Engineer: The target is the toxin HicA from Actinomycetota, possibly just one domain of it: MVKRKALLKEIDEFAKSRGVVAQITEGGSHTKFRVGENTTTVPRHSEIGENLAKAIRKQIGMEKKK

The starting antibody Fv, numbered sequentially along each chain, is: VH: QVQLVQSGAEVKKPGSSVKVSCKASGGTLSRDLISWVRQAPGQGLEWMGWILDYLGMDNYAQKFQGRVIITADESSNTAYMELNSLKSEDTAVYYCAKGRRLRYGGGRYSFSLIFDIWGQGTMVTVSS VL: DIVLTQTPLSLPVSLGDQASISCRSSQSLVDDDGNNHLHWYLQKPGQSPKLLIYKASNRFSGVPDRFSGSGSGTDFTLKISRVEAEDLGVYFCSQGYNGNILTFGAGTKLELK

Predicted starting complex, target first:
Amino acid sequence: MVKRKALLKEIDEFAKSRGVVAQITEGGSHTKFRVGENTTTVPRHSEIGENLAKAIRKQIGMEKKK
Amino acid sequence: QVQLVQSGAEVKKPGSSVKVSCKASGGTLSRDLISWVRQAPGQGLEWMGWILDYLGMDNYAQKFQGRVIITADESSNTAYMELNSLKSEDTAVYYCAKGRRLRYGGGRYSFSLIFDIWGQGTMVTVSS
Amino acid sequence: DIVLTQTPLSLPVSLGDQASISCRSSQSLVDDDGNNHLHWYLQKPGQSPKLLIYKASNRFSGVPDRFSGSGSGTDFTLKISRVEAEDLGVYFCSQGYNGNILTFGAGTKLELK
Repeated sequence: MVKRKALLKEIDEFAKSRGVVAQITEGGSHTKFRVGENTTTVPRHSEIGENLAKAIRKQIGMEKKK
Repeated sequence: QVQLVQSGAEVKKPGSSVKVSCKASGGTLSRDLISWVRQAPGQGLEWMGWILDYLGMDNYAQKFQGRVIITADESSNTAYMELNSLKSEDTAVYYCAKGRRLRYGGGRYSFSLIFDIWGQGTMVTVSS
Repeated sequence: DIVLTQTPLSLPVSLGDQASISCRSSQSLVDDDGNNHLHWYLQKPGQSPKLLIYKASNRFSGVPDRFSGSGSGTDFTLKISRVEAEDLGVYFCSQGYNGNILTFGAGTKLELK
């Protein structure tokens, strides 16, 4: 399990490395993030499963493209 | 109706640190962007940084990067600004302000940050 | 950083005068939808700043209609149609586009002649 706030901090630091501030849209059960052309959706649970965290990191562009 | 109440004035020596508090009343800080802005005597406004604590996001002016730490404590509904390695040039009134992100039309991704609620200010004097 | 240049730095007036304050930005503040990301604050003597105008021309809640903002891109103007005593203080323009580096103009002091 990964702490939600820690994962969101990773997204923030990634956006800063790209020279931007991540753009945010709040939903009822999820928060949508955009960094450049990449988007991801993060649930509001305090902890995120490891597989979902990996998918989120990939969707926002933290990991190299396959 | 949200009000921001700051801690009292402080006199500090060069090389020391200061931590100013900003407590919200009539609302909560948990989902609000909190910013710190200072004003040296007779001078203009200088933005220091902001946090959006519930998302773990922050941004700092380059001038203050590495010297300022902005934090929030949800349980006490209080934000803090800590400025380290104080110099006489840091003598100023320090304001906390609640930011609002103004989105533009149709769910567009850009926004403009404005400060609609300000604390009363905290005078910090740095002298030997 | 985006530099905001205000003129004049001091504006002496008599009560009832029209006042006009300029803010020029080093970079365009208009977005693709035509919105201008320039804001105005008033700091009265001994008080915290208060939001006056947002997005160049929109008055914030409770701001009298004698205040008007205009301009686009890099050139912005704040006008007061008839100055009242409570309007005295320092006016700052500001930008905070996408939460990046926020900047303020140096201020314009509106004061009695």

Analyst: Every structure here is a model, and whether a replacement strengthens, weakens or preserves binding is decided by calculation, not measurement.

Engineer: What does heavy Y109K do in CDR-H3?

Analyst: It is predicted to be neutral. An aromatic ring gives way to a flexible, positively charged side chain, but neither version settles into a reliable position on the target, so there are no contacts to compare. The starting design remains the incumbent.

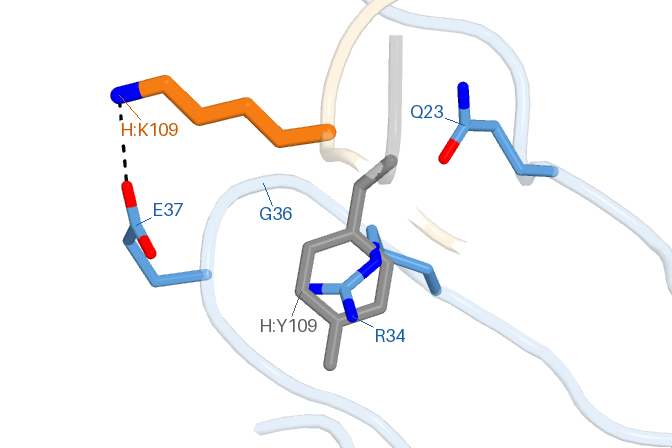
Heavy Y109K near target Q23, R34, G36 and E37, with the old binder laid onto the new pose, the old side chain in gray, the new one in orange and target residues in blue. Each close-up shows one of several predicted models, with close polar atoms joined by dashes; the text counts only contacts that most of the models share.

Engineer: And heavy L55I, in CDR-H2?

Analyst: That design is predicted to bind worse, and it is set aside. Isoleucine is as hydrophobic as leucine but branches closer to the backbone. With the docking uncertain before and after, the contacts cannot tell us whether that shape is the problem.

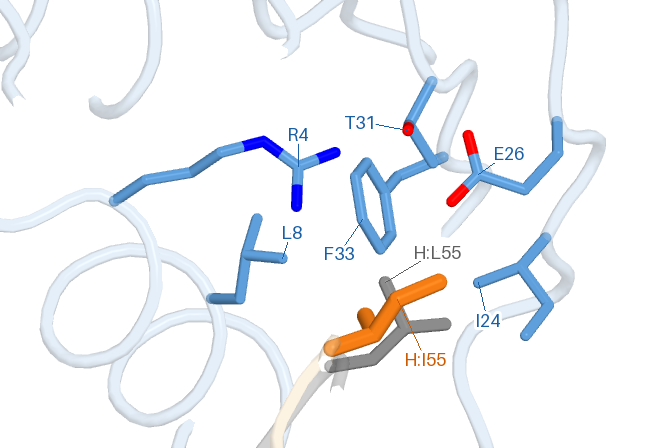
Heavy L55I with target R4, L8, I24, E26, T31 and F33.

Engineer: How does heavy R31Y fare in CDR-H1?

Analyst: The calculation disfavors it. The loop trades a positive charge for an aromatic ring, and the binder still has no dependable placement, so I cannot trace the result to any target residue. Heavy R31 stays.

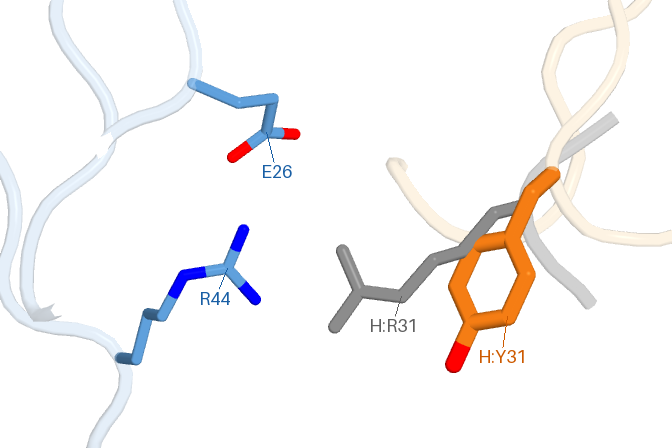
Heavy R31Y with target E26 and R44.

Engineer: Back at heavy 109, what about Y109F?

Analyst: It is predicted to leave binding about the same. Phenylalanine keeps the ring and drops the hydroxyl, and in this model it rests against target E26, on a strand. The tyrosine had no trustworthy placement for comparison, and the contact brings no clear gain, so the incumbent stands.

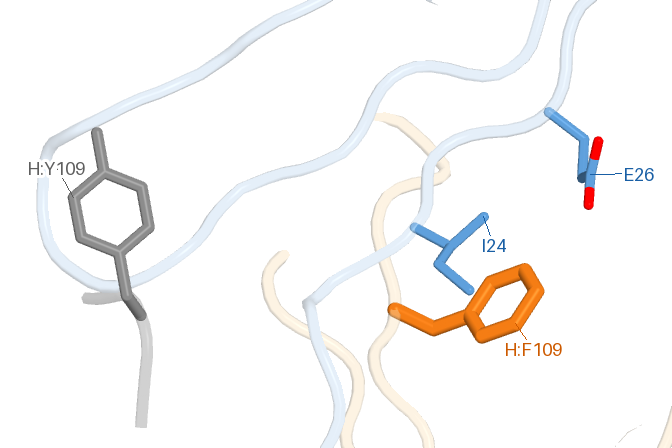
Heavy Y109F with target I24 and E26, the old binder laid onto the new pose.

Engineer: What happens with light G99L, in CDR-L3?

Analyst: It is predicted to improve binding greatly, and this design becomes the incumbent. Where the glycine version had no settled pose, the leucine now grazes V21 in a target loop. So faint a contact does not explain so large a gain. Glycine allows unusual backbone freedom, and leucine may restrict the loop to a more useful shape, but that is an inference.

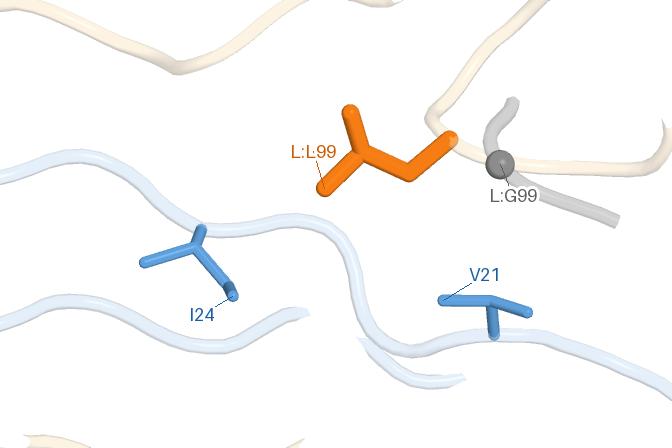
Light G99L with target V21 and I24.

Engineer: With light L99 in place, what does heavy F111N do in CDR-H3?

Analyst: It is predicted to be strongly deleterious. The phenylalanine lies against target I24 and E26, whereas the smaller, polar asparagine only brushes Q23 and I24. Elsewhere, heavy M57 comes away from target L8, and heavy Y109 loses its backbone hydrogen bond with target E26. The ring seems to seat the loop on this strand, so the incumbent keeps it.

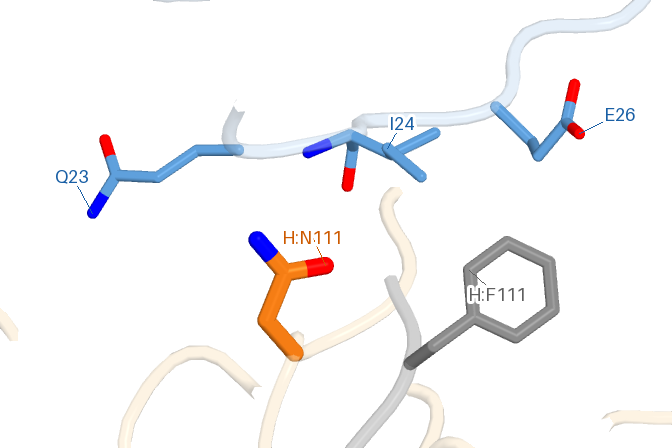
Heavy F111N with target Q23, I24 and E26.

Engineer: Heavy R108E reverses a charge in the same loop. How does that come out?

Analyst: It is favored by the calculation. The arginine only skims target T25, E26 and G27. The glutamate packs against T25 and forms a salt bridge with target K32, another strand residue. A negative charge plausibly suits a position within reach of that lysine better than a positive one. Heavy E108 joins light L99 in the new incumbent.

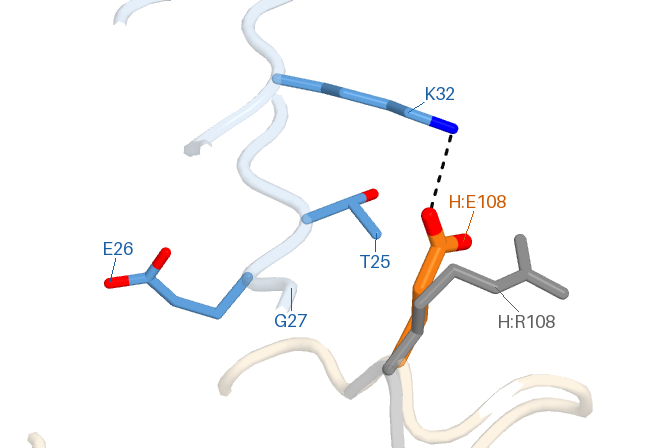
Heavy R108E with target T25, E26, G27 and K32.

Engineer: What about light L99F?

Analyst: Binding is predicted to be much worse. The phenylalanine makes fuller contact with target V21 than the leucine does, yet heavy D53 loses its salt bridge with target K5, and light N98 loses its hydrogen bond to target Q23. The bulkier ring may nudge the binder away from those partners, so more contact at one spot need not help the whole interface. Leucine is retained.

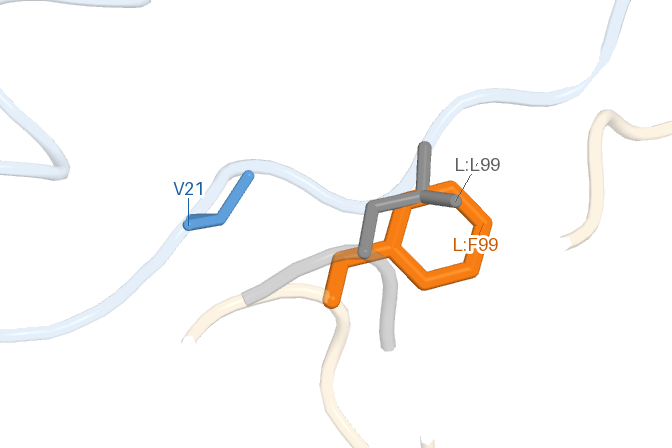
Light L99F with target V21.

Engineer: How does heavy Y109V compare with the incumbent?

Analyst: It is predicted to impair binding. In the incumbent, the tyrosine forms a main-chain hydrogen bond with the backbone of target E26 and also packs against that residue. Valine keeps the hydrogen bond but loses the packing, probably because it is too short to cover the same surface. The replacement is dropped.

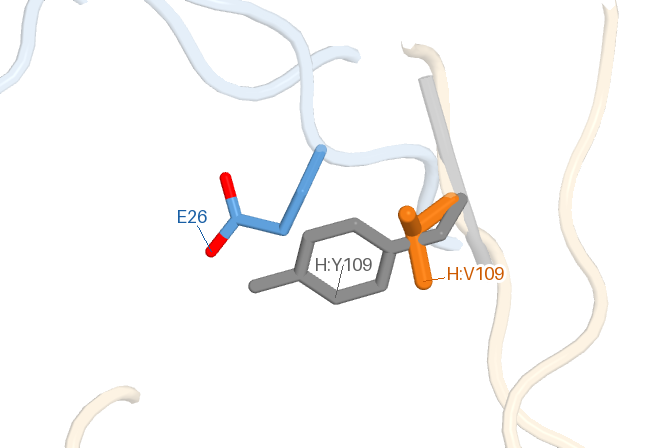
Heavy Y109V with target E26.

Engineer: And heavy Y109Q, which is longer and polar?

Analyst: This too is predicted to bind worse, so tyrosine stays. Again the backbone bond to target E26 survives and the packing goes. Length alone appears insufficient, and a flat ring may be what fits here. The neutral result for lysine came before the binder had a reliable pose, so it says little about this contact.

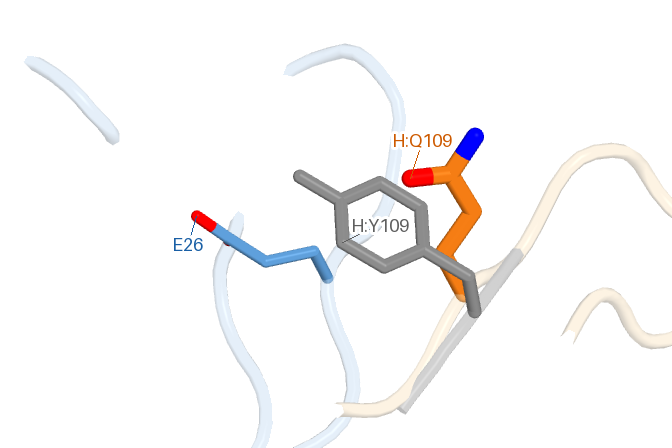
Heavy Y109Q with target E26.

Engineer: What does heavy D53S do in CDR-H2?

Analyst: The calculation strongly disfavors it. The aspartate holds K5, on a target helix, through a salt bridge and a backbone hydrogen bond. Serine is shorter and uncharged, and keeps no stable contact with the target. Heavy M57 also leaves target I24, and the hydrogen bond from light N98 to target Q23 disappears. The charge pair probably helps anchor the binder, and the incumbent is unchanged.

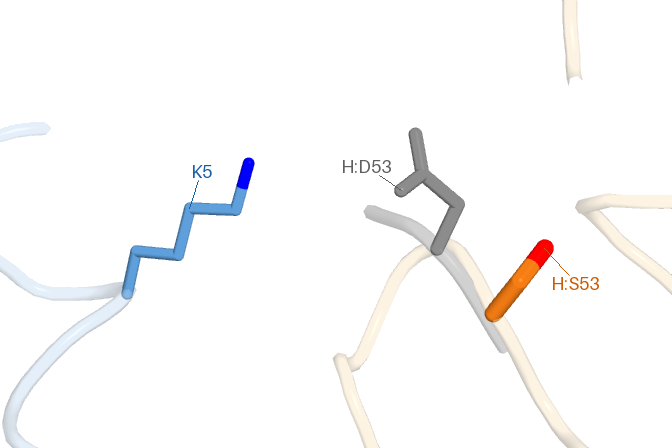
Heavy D53S with target K5.

Engineer: What about heavy F111Y?

Analyst: That replacement is predicted to be beneficial. Tyrosine preserves the ring's packing against target I24 and E26 and adds a hydrogen bond to E26. Heavy Y54 gives up its own hydrogen bond to E26, and heavy M57 no longer packs against I24, but the balance is favorable. Taken with the asparagine result, this suggests that a polar group helps here when the ring is kept. The incumbent now carries heavy Y111 as well.

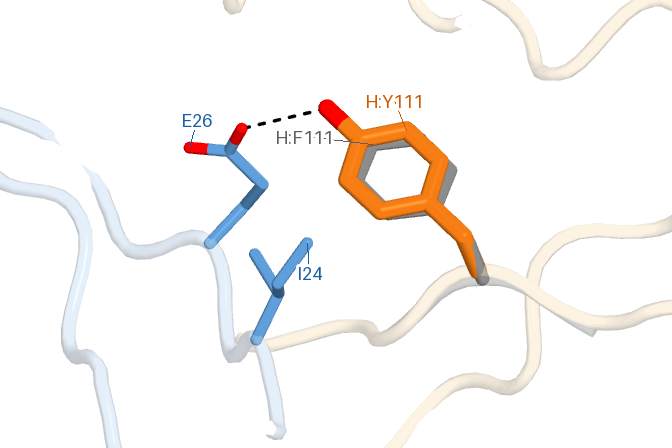
Heavy F111Y with target I24 and E26.

Engineer: How does heavy D53S fare on this new incumbent?

Analyst: It is again predicted to impair binding, though less severely. This time the serine keeps the backbone hydrogen bond to target K5, while the salt bridge is still lost. That shared loss points to the negative charge as the useful feature in either background. Aspartate remains.

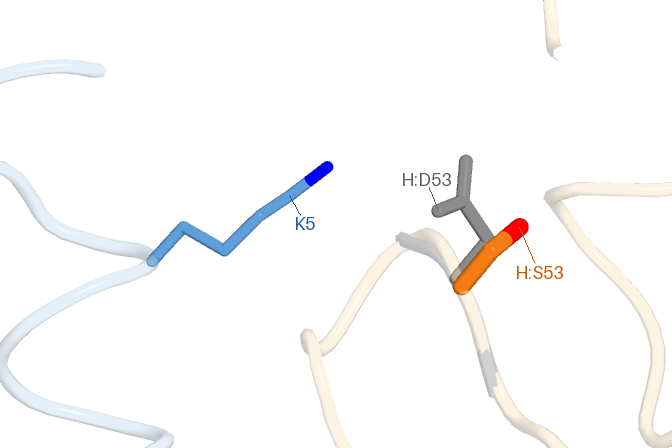
Heavy D53S, made on the design carrying heavy Y111, with target K5.

Engineer: CDR-H2 also has an aspartate at 58. What does heavy D58T do?

Analyst: It is predicted to be deleterious. The aspartate forms salt bridges with target K9 and K16 on the helix and a backbone hydrogen bond to K16, although it also sits near the like-charged target D12. Threonine removes that possible repulsion but keeps only the backbone bond. Attraction to the lysines apparently outweighs the cost of being near D12, so heavy D58 is kept.

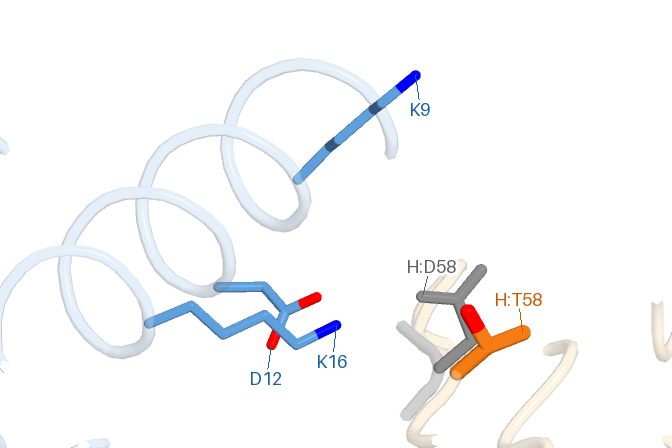
Heavy D58T with target K9, D12 and K16.

Engineer: And light N100D, in CDR-L3?

Analyst: A large loss of binding is predicted. Asparagine and aspartate are nearly the same shape, and each packs against target V21, so the contacts do not account for the difference. One possibility is that a charge is costly beside a hydrophobic valine, where it is partly shielded from water and has no partner. The incumbent keeps the neutral amide.

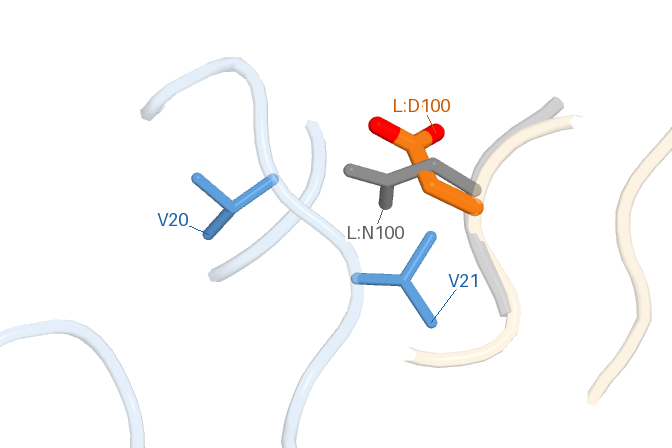
Light N100D with target V20 and V21.

Engineer: What comes of heavy L55D?

Analyst: The design is predicted to bind far worse. The leucine packs against target L8 on the helix and I24 on the strand. Aspartate still contacts L8 and gains a salt bridge with target R4, but it loses I24 and the binder shifts on the target. A charge seems poorly suited to this hydrophobic patch, even with an arginine in reach. It is not carried forward.

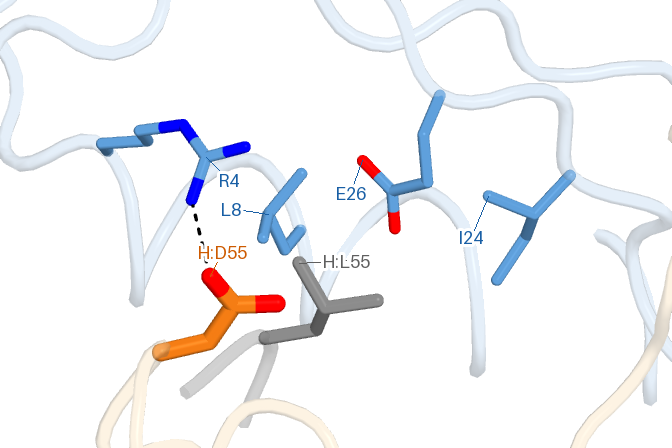
Heavy L55D with target R4, L8, I24 and E26.

Engineer: What about an aromatic side chain at 58, with heavy D58F?

Analyst: It is predicted to impair binding severely. As with threonine, the backbone hydrogen bond to target K16 persists while the salt bridges to K9 and K16 vanish. The heavier penalty may come from placing a bulky hydrophobic ring among charged residues, where it gains no packing in return. The incumbent holds.

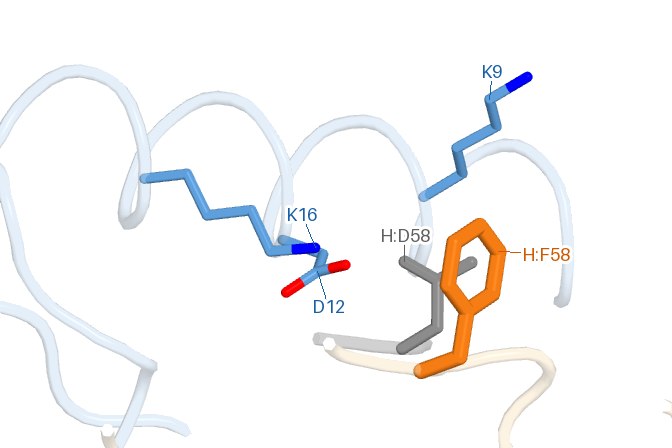
Heavy D58F with target K9, D12 and K16.

Engineer: And heavy L55A?

Analyst: The prediction is neutral, which leaves the incumbent in place. Alanine makes only glancing contact with target L8 and I24. Heavy M57 loses its packing against target L8 and F33, and heavy D53 loses its backbone bond to K5. Meanwhile, heavy Y54 gains a backbone hydrogen bond to target R4 and packs against R4 and R44, which may offset those losses. Leucine's bulk therefore looks dispensable, although the earlier isoleucine result warns that not every nonpolar residue is tolerated.

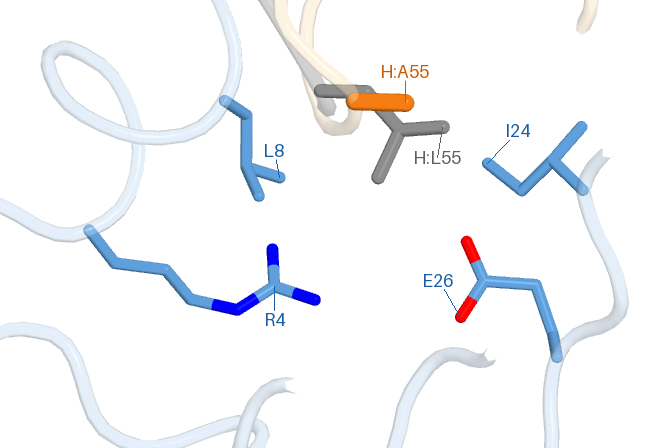
Heavy L55A with target R4, L8, I24 and E26.

Engineer: Which design is best overall?

Analyst: The one combining light G99L, heavy R108E and heavy F111Y. It is predicted to bind far better than the start, with moderate confidence in the modelled interface. Its sequence is: VH: QVQLVQSGAEVKKPGSSVKVSCKASGGTLSRDLISWVRQAPGQGLEWMGWILDYLGMDNYAQKFQGRVIITADESSNTAYMELNSLKSEDTAVYYCAKGRRLRYGGGEYSYSLIFDIWGQGTMVTVSS VL: DIVLTQTPLSLPVSLGDQASISCRSSQSLVDDDGNNHLHWYLQKPGQSPKLLIYKASNRFSGVPDRFSGSGSGTDFTLKISRVEAEDLGVYFCSQGYNLNILTFGAGTKLELK

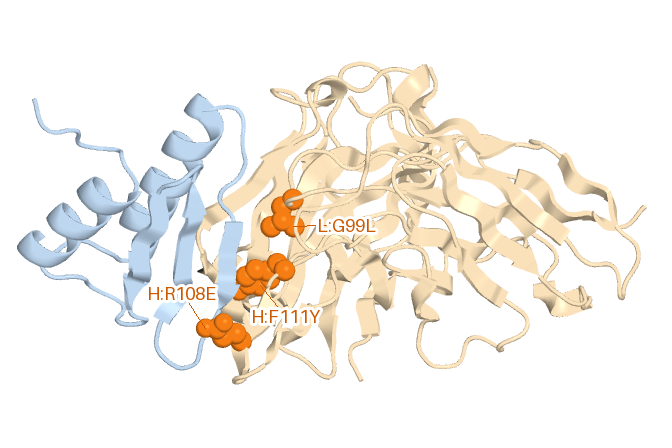
The whole final complex, with the target in pale blue, the binder in pale orange and the side chains that differ from the start as orange spheres.

Engineer: So what does this target want from a binder?

Analyst: The predictions favor acidic side chains facing its lysines: heavy D53 at K5, heavy D58 at K9 and K16, and heavy E108 at K32. Along the strand they favor aromatic rings, with heavy Y109 against target E26 and heavy Y111 against I24 and E26, where it also hydrogen bonds.

The hydrophobic surface is met by heavy L55 at target L8 and I24, where alanine also serves, and by heavy M57 at L8 and F33. Heavy W50 and light N100 cover target V21, and heavy Y54 hydrogen bonds to target R44, though the replacements do not test W50, Y54 or M57 directly. At light 99, leucine is preferred to glycine or phenylalanine.

The calculations argue against removing the charge at heavy 53 or 58, losing the rings at heavy 109 or 111, or putting aspartate beside hydrophobic target residues, as at heavy 55 and light 100.